# Design review: a nanobody against a thioredoxin-like fold protein

The surface this nanobody covers combines a hydrophobic pocket, lined by helices and strands, with an exposed strand edge, a polar loop and an acidic stretch of helix. It belongs to a thioredoxin-like fold domain-containing protein from a marine sediment metagenome.

Target sequence: MAIQEKFDECYSIEDNQKALACLKEMVKHSSGSCRPKLVLLTQKNCVPCSEEKTLRKPDIASGVIQEVNIDSSEGLEIIAKNGIDNVPALLFLDCNNNLINPSV

Starting nanobody: EVQLVESGGGLVQPGGSLRLSCVGSGRTSKISYMGWYRQAPGQEPEFLARISEFGTITYADSVKGRFTISRDLAKSTVYLQMDYLKPEDTAVYYCNAAGFFTAGGAWGQGTQVTVSS

Here is the predicted structure of the unmutated complex.
Amino acid sequence: MAIQEKFDECYSIEDNQKALACLKEMVKHSSGSCRPKLVLLTQKNCVPCSEEKTLRKPDIASGVIQEVNIDSSEGLEIIAKNGIDNVPALLFLDCNNNLINPSV
Amino acid sequence: EVQLVESGGGLVQPGGSLRLSCVGSGRTSKISYMGWYRQAPGQEPEFLARISEFGTITYADSVKGRFTISRDLAKSTVYLQMDYLKPEDTAVYYCNAAGFFTAGGAWGQGTQVTVSS
């Protein structure tokens, strides 16, 4: 099943914690040269970022969620490509750091 | 996607109270949190409070004990009750919402709060 179709199935789940669990499983079981990823964008001296990192700590430790600082080269790329204007942000990206948006 | 409209700002004397409202519309089912920031002229925006879809509340230390965030999920509305207002609380207050798994954060247009005798 294509990455977009799998994302749309997970995203359609109304319970957002179950939707996130669905996407986490997709990331864990993905393979190949171009794999999707979950990214938590953060910045320094950001109270809500610190709390989001604490909430997601097991997922960050396992690598299923990648923490990316907005000042890093990857963080700057993600912001520029996708027009991110708020942190913390939990994003589902393709391997080129493009945000995967719901189809409908 | 999500549009936000603030209301409730105005002029109040020191020690007074105001209640701000922020109504969300559009694709609100994927909102992960809503919250409040403020910005005084020549200063960086300051985080005040947020509430997650599960009701988890975070306050900045500068307003803890004086400001209370609450919500009405059925109306996609968040409130900021501001008590014991001081002149240094004078600023434009902005509502903010962030969504799960989308670039689409949203910001309201802002509402002015002025605390002056």
């Amino acid at each position: 099943m294509a990455i977009q179709e799998k994302f749309d199935e997970c995203y359609s789940i109304e319970d957002n914690q179950k939707a996130l669990a669905c996407l986490k499983e997709m990331v864990k079981h993905s393979s190949g040269s171009c794999r999707p990823k979950l990214v938590l964008l953060t910045q320094k001296n950001c109270v809500p970022c610190s709390e989001e990192k604490t909430l997601r700590k097991p997922d960050i430790a396992s690598g299923v969620i990648q923490e990316v600082n907005i000042d890093s080269s990857e963080g700057l790329e993600i912001i520029a490509k996708n027009g991110i204007d708020n942190v913390p942000a939990l994003l589902f990206l393709d391997c080129n750091n493009n945000l995967i948006n719901p189809s409908v | 996607e999500v549009q936000l409209v603030e209301s409730g700002g105005g002029l109040v004397q020191p020690g007074g109270s105001l209640r701000l409202s922020c109504v969300g519309s559009g694709r609100t089912s994927k909102i992960s949190y809503m919250g409040w920031y403020r910005q005084a002229p020549g200063q960086e925006p300051e985080f005040l409070a947020r509430i997650s879809e599960f009701g988890t509340i975070t306050y900045a230390d500068s307003v803890k004990g004086r400001f209370t965030i609450s919500r009405d999920l059925a109306k996609s509305t968040v409130y900021l009750q501001m008590d014991y207002l001081k002149p240094e609380d004078t600023a434009v207050y902005y509502c903010n919402a962030a969504g799960f798994f989308t670039a689409g954060g949203a910001w309201g247009q802002g509402t002015q709060v002025t605390v002056s005798s």

Numbering is sequential along each chain, with no antibody scheme applied. All structures here are computed, so every effect on binding is a prediction and not a measurement.

At the start, the binder's CDR1 meets target Tyr11, Asn16 and Asn86, its CDR2 lies along the target helix bearing Pro48, Glu51 and Glu52, and its CDR3 enters the pocket. Each mutant is made from the best design so far and compared with it.

## 1. Ile31Phe

Predicted affinity is lower with Ile31Phe in CDR1, so isoleucine stays. It only grazes target Asn16, and the mutant cannot be placed reliably on the target. The larger ring may disturb the loop, but the contacts do not establish a cause.

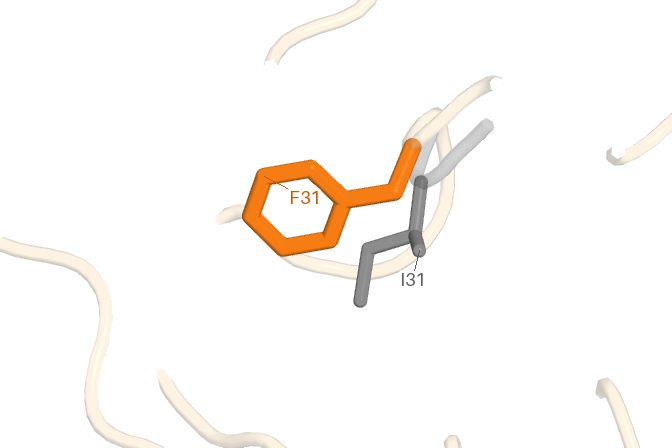
Ile31Phe, with the old side chain gray and the new one orange; target residues, blue in close-ups, are too distant to appear here. In every panel, a dashed line is a polar contact in that particular model; the description keeps to bonds found in a majority of the models.

## 2. Phe100His

Phe100His in CDR3 leaves predicted affinity about the same and is not kept. Either ring rests against target Asn16, suggesting that this site accepts a more polar aromatic. Nearby, binder Thr102 gains contact with target Tyr11, while binder Phe101 loses target Leu38.

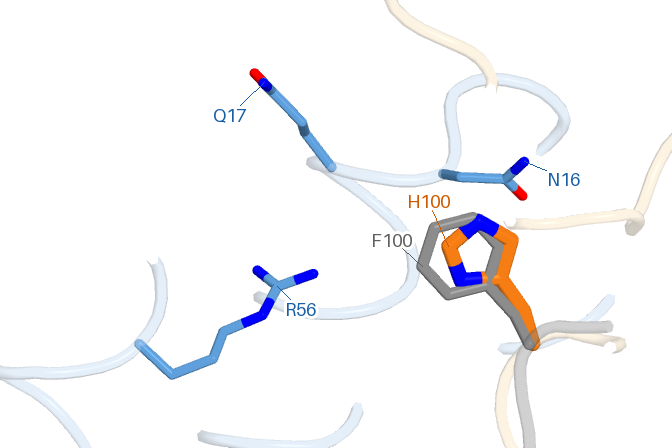
Phe100His beside target Asn16, Gln17 and Arg56.

## 3. Lys30Thr

Lys30Thr in CDR1 is predicted to destabilize the complex greatly and is discarded. The lysine lies against target Tyr11 and hydrogen-bonds to Asn16 and the backbone of Tyr11 and Ile13. Threonine is probably too short to span these partners, though the mutant yields no dependable bound model.

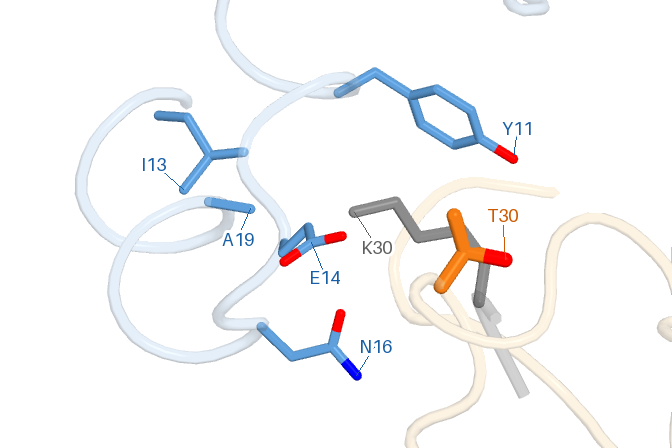
Lys30Thr with target Tyr11, Ile13, Glu14 and Asn16.

## 4. Ser29Asn

The predicted effect of Ser29Asn in CDR1 is neutral, and serine remains. Its backbone hydrogen bond to target Asn16 gives way to a glancing contact, so that bond appears to contribute little by itself.

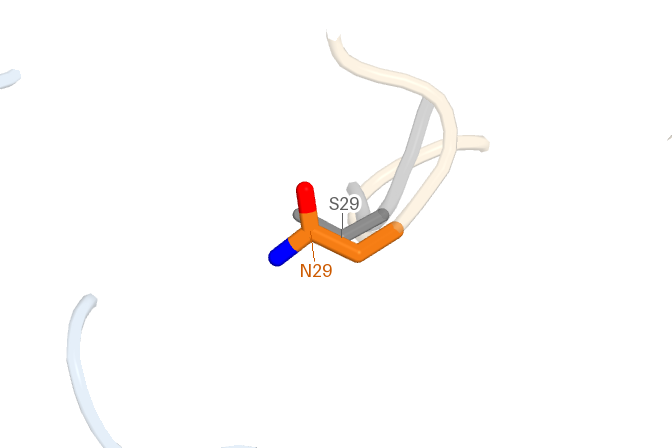
Ser29Asn, with no target residue near enough to draw.

## 5. Phe100Tyr

The Phe100Tyr mutant is expected to be a stronger binder and becomes the best design so far. The ring still leans on target Asn16, and binder Arg27 gains a hydrogen bond to the backbone of target Val104. A hydroxyl may suit this polar rim of the pocket, but the unchanged local contact does not explain the gain.

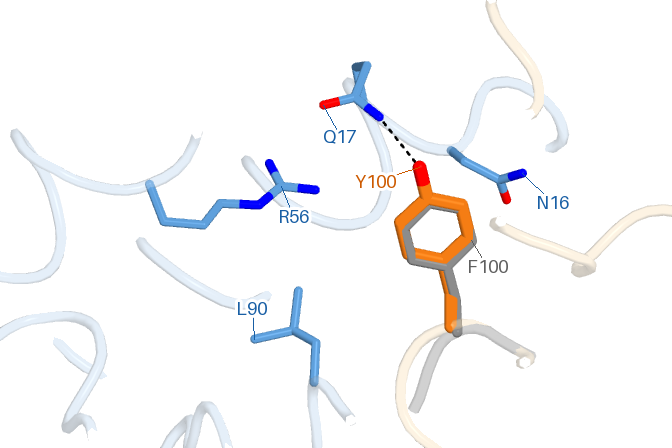
Phe100Tyr among target Asn16, Gln17, Arg56 and Leu90.

## 6. Lys30Tyr

With Lys30Tyr, predicted affinity is much lower, and lysine is retained. No trustworthy placement emerges for the mutant. Since both threonine and tyrosine fare badly, the hydrogen bonds to target Tyr11, Ile13 and Asn16 probably depend on lysine's flexible reach and its amino group, which can donate in several directions.

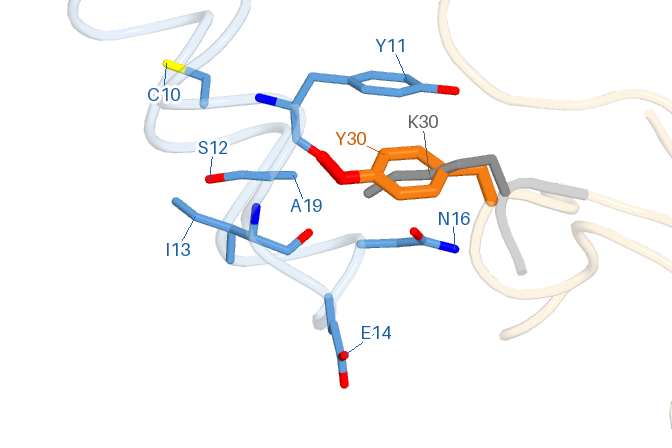
Lys30Tyr with nearby target residues, including Tyr11, Ile13 and Asn16.

## 7. Gly104Arg

Gly104Arg in CDR3 is predicted to stabilize the complex and is carried forward. Glycine has no lasting contact, whereas arginine lies against target Asp85. Binder Ala103 also gains a backbone-to-backbone hydrogen bond with that aspartate, and binder Tyr100 reaches target Leu90. A side chain here may help seat CDR3 along the target loop.

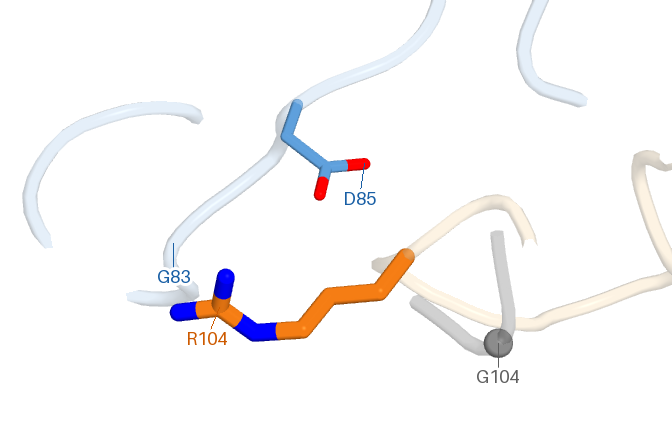
Gly104Arg next to target Gly83 and Asp85.

## 8. Arg50Tyr

Predicted affinity is higher with Arg50Tyr in CDR2, which joins the best design so far. Arginine contacts target Pro48 and forms a salt bridge with Glu52. Tyrosine keeps the proline contact, adds target Glu51 and hydrogen-bonds to Glu52. Binder Tyr33 now touches target Glu52 too, and binder Asn96 hydrogen-bonds to target Asn86. Covering this helix seems to matter more than pairing its charge.

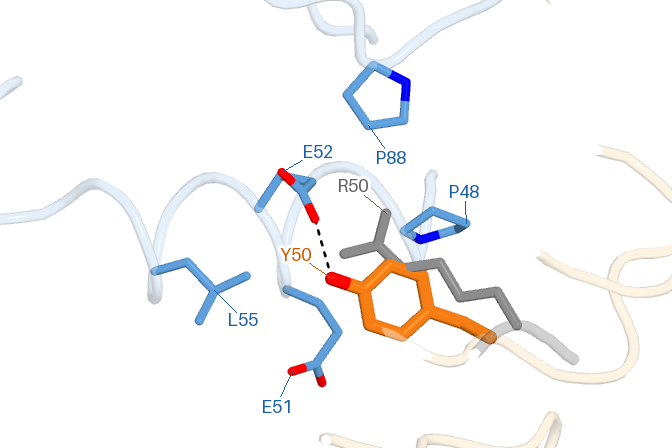
Arg50Tyr against target Pro48, Glu51 and Glu52.

## 9. Arg104Gly

The reversion Arg104Gly has a negative predicted effect, so arginine stays. In the best design so far, it both touches target Asp85 and forms a salt bridge with it. Glycine hardly reaches that residue, and binder Ala103 loses its backbone bond there, supporting the idea that a side chain steadies this segment. Binder Glu53 also loses target Asn16.

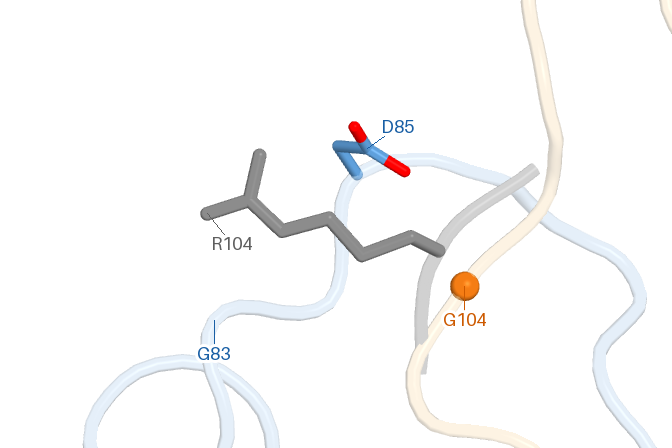
Arg104Gly beside target Gly83 and Asp85.

## 10. Gly99Leu and Thr102Ser

Together, Gly99Leu and Thr102Ser in CDR3 give higher predicted affinity, and both are kept. Binder position 99 makes no persistent target contact before or after. Serine, like threonine, skims target Leu90, Leu91 and Leu99, and also brushes Ala89. Binder Tyr33 gains target Pro48, while binder Glu53 loses target Asn16. These small shifts leave the gain unexplained, and neither mutation can be credited alone.

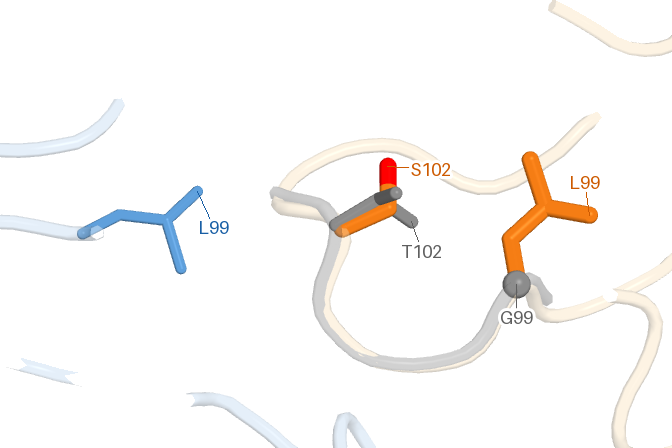
The binder mutations Thr102Ser and Gly99Leu, with the target's own Leu99.

## 11. Tyr33Ile and Ala103Pro

Combining Tyr33Ile in CDR1 with Ala103Pro in CDR3 is expected to give a much weaker binder, and neither is adopted. The tyrosine contacts target Pro48, Glu52 and Pro88 and hydrogen-bonds to Asn86 and the Pro88 backbone. Isoleucine retains only faint contacts, and binder Tyr50 loses its bond to target Glu52. Proline preserves alanine's contact with target Ile84 and backbone bond with Asp85, and adds target Leu99. Losing tyrosine is thus the likelier cause, although it is not tested alone.

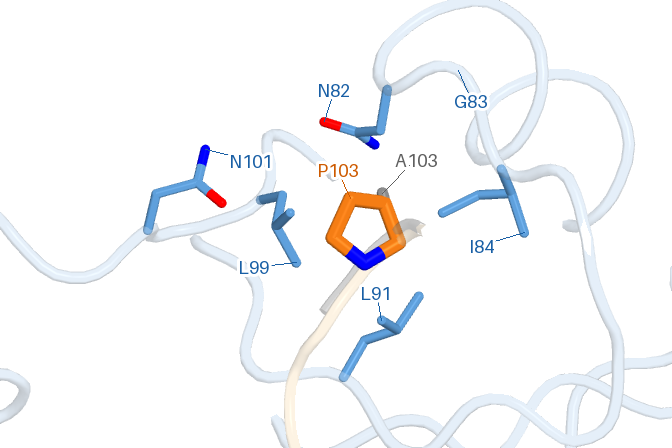
Ala103Pro near target Asn82, Ile84, Leu91 and Leu99.

## 12. Phe101Ile

Phe101Ile in CDR3 sharply lowers predicted affinity and is dropped. Phenylalanine sits in the pocket formed by target Phe7, Tyr11, Leu20, Leu23, Leu38 and Leu90. Isoleucine keeps the backbone bond with target Leu90 and gains Phe92, but loses Leu20 and Leu38. Binder Tyr100 shifts from target Leu90 to Leu20 and Tyr11. Hydrophobicity alone appears insufficient, as the pocket probably needs the ring's length and flat shape.

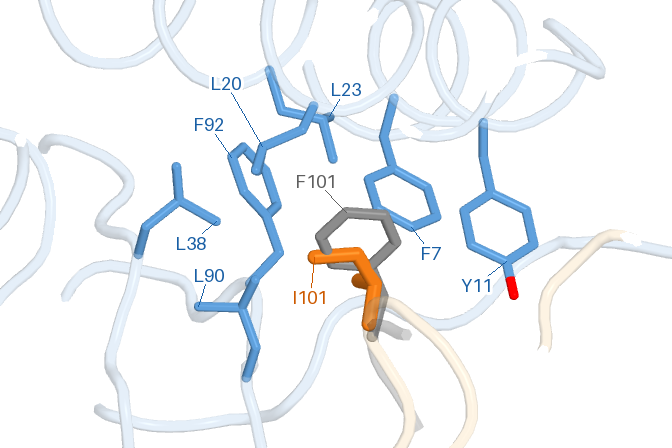
Phe101Ile among target Phe7, Tyr11, Leu20, Leu23, Leu38, Leu90 and Phe92.

## 13. Tyr100Val and Gly105Tyr

The CDR3 pair Tyr100Val and Gly105Tyr has a strongly negative predicted effect and is set aside. Valine keeps target Asn16 but loses the Leu90 contact and the hydrogen bond that tyrosine by now makes to target Arg56. At binder position 105, a backbone bond to target Asp85 is traded for contact with Asn86 and bonds to the Val87 and Pro88 backbone. Binder Tyr33 and Asn96 both lose their bonds to target Asn86, perhaps displaced by the new ring. Either mutation could be responsible.

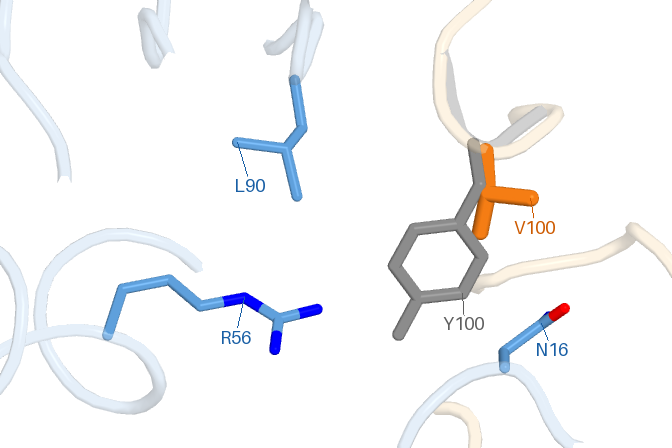
Tyr100Val with target Asn16, Arg56 and Leu90.

## 14. Arg27Thr

Predicted affinity is essentially unchanged by Arg27Thr in CDR1, so arginine remains. It rests on target Tyr11, while threonine has no consistent partner, suggesting that this contact is dispensable.

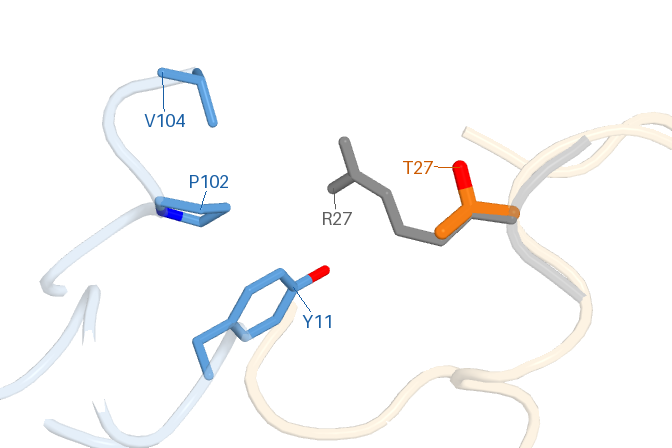
Arg27Thr with target Tyr11, Pro102 and Val104.

## 15. Tyr50Asn

Tyr50Asn is predicted to destabilize the complex and is not retained. Asparagine still meets target Pro48 but loses the Glu51 contact and the Glu52 hydrogen bond. Binder Tyr33 parts from target Pro48 and Glu52, and framework Phe47 from target Val47. New contacts by binder Thr58 and Ala103 apparently do not make up for a side chain too short to cover the helix.

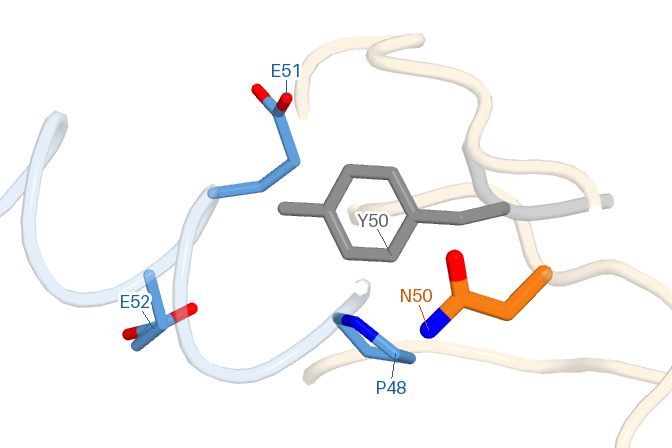
Tyr50Asn facing target Pro48, Glu51 and Glu52.

## 16. Arg104Gln

The Arg104Gln mutant is expected to bind about equally well, and arginine is kept. Glutamine gives up the salt bridge but stays against target Asp85 and hydrogen-bonds to the backbone of target Gly83. A long polar side chain therefore seems sufficient here, even without a charge.

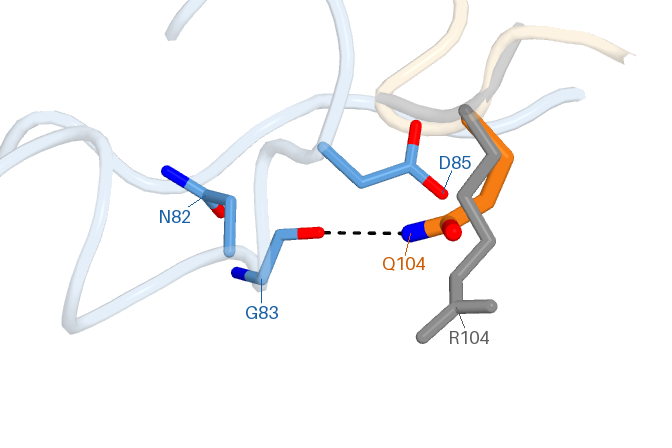
Arg104Gln alongside target Asn82, Gly83 and Asp85.

## 17. Gly105Pro

Gly105Pro makes predicted affinity far lower, so glycine stays. Proline touches target Asn86, but the backbone hydrogen bond to target Asp85 disappears, plausibly because proline lacks an amide hydrogen and restricts the loop. Further away, binder Tyr33 loses target Pro48 and Glu52, and binder Thr58 loses its bond to target Glu51, which binder Thr56 now touches.

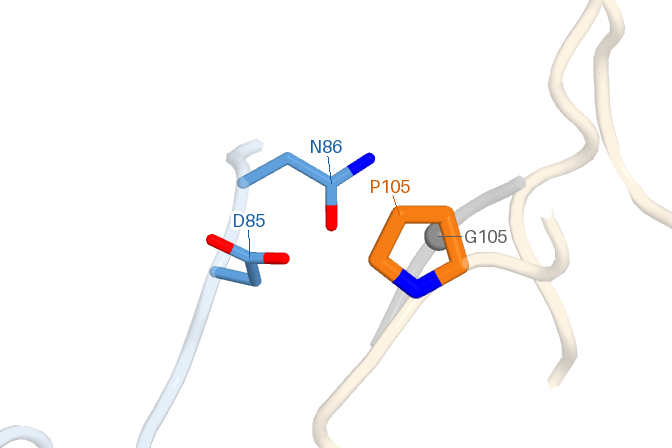
Gly105Pro beside target Asp85 and Asn86.

## 18. Lys30Thr and Tyr50Thr

Pairing Lys30Thr with Tyr50Thr is predicted to destabilize the complex severely, and both are discarded. Binder Thr30 only brushes target Tyr11 and Asn16, with none of lysine's hydrogen bonds, while binder Thr50 keeps just target Pro48. Binder Tyr33 also loses its hold on target Pro48, Glu52 and Asn86. Lys30Thr is very damaging alone, so the share due to Tyr50Thr is unclear.

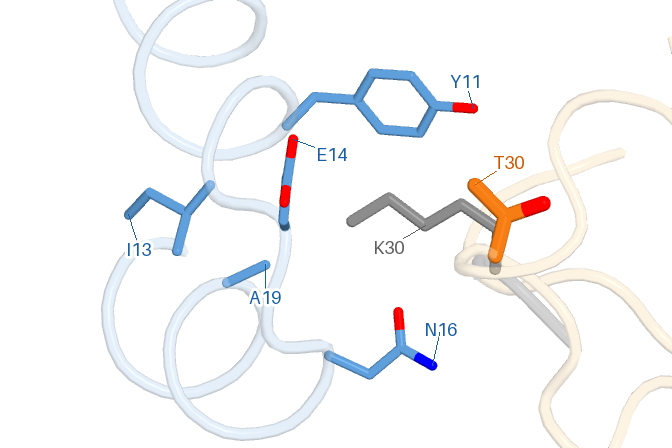
Lys30Thr near target Tyr11, Ile13, Asn16 and Ala19.

## 19. Ile57Ala

The predicted effect of Ile57Ala in CDR2 is positive, and the mutation is kept. Neither residue engages the target consistently. Binder Tyr50 gains contact with target Glu52, while binder Tyr33 loses target Pro48. The smaller side chain may let CDR2 settle differently, but the contacts offer no direct explanation.

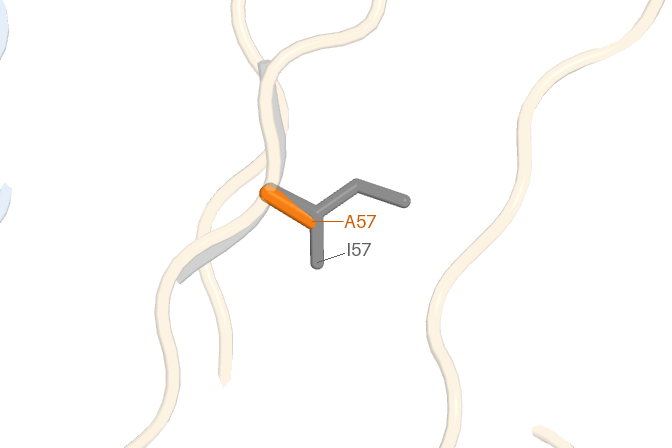
Ile57Ala, with no target residue within drawing range.

## The best design overall

The best design carries Arg50Tyr, Ile57Ala, Gly99Leu, Phe100Tyr, Thr102Ser and Gly104Arg. It is expected to be a much stronger binder than the starting nanobody, and its interface is modelled with confidence.

Final sequence: EVQLVESGGGLVQPGGSLRLSCVGSGRTSKISYMGWYRQAPGQEPEFLAYISEFGTATYADSVKGRFTISRDLAKSTVYLQMDYLKPEDTAVYYCNAALYFSARGAWGQGTQVTVSS

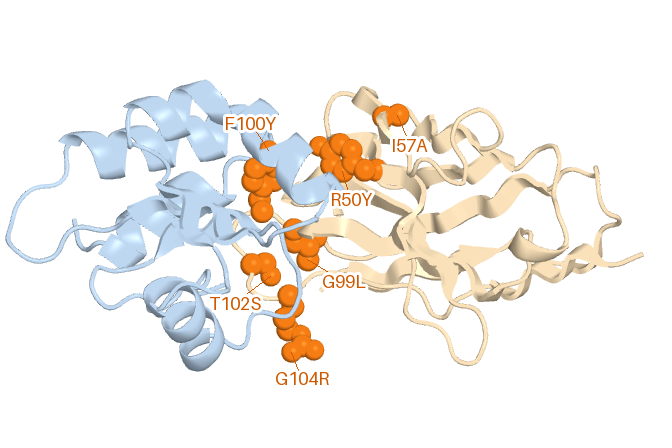
The whole final complex, with the target pale blue, the binder pale orange and side chains that differ from the start as orange spheres.

## What this target wants from a binder

The predictions favor two anchors. Binder Phe101 fills the hydrophobic pocket while its backbone pairs with target Leu90, and binder Lys30 hydrogen-bonds to target Tyr11, Ile13 and Asn16. Every replacement tried at either position carries a large predicted cost.

Around them, the models favor tyrosines, which offer both a broad face and a hydrogen bond. Binder Tyr50 covers target Pro48, Glu51 and Glu52 better than arginine or asparagine does, and binder Tyr100 lies against target Asn16, Arg56 and Leu90. Binder Tyr33, linking target Glu52 with Asn86 and Pro88, probably matters too, though the evidence comes from a double mutant.

Along the target's Asp85 loop, the predictions favor a long polar residue at binder position 104, either arginine or glutamine, and glycine at 105. Binder Ala57 and the Leu99 and Ser102 pair seem to help indirectly, while positions 27 and 29 each tolerate the one substitution tried.

The binder changes to avoid, on these predictions, are replacing Lys30, putting isoleucine at 101 or phenylalanine at 31, shortening Tyr50, removing the side chain at 104 and placing proline at 105.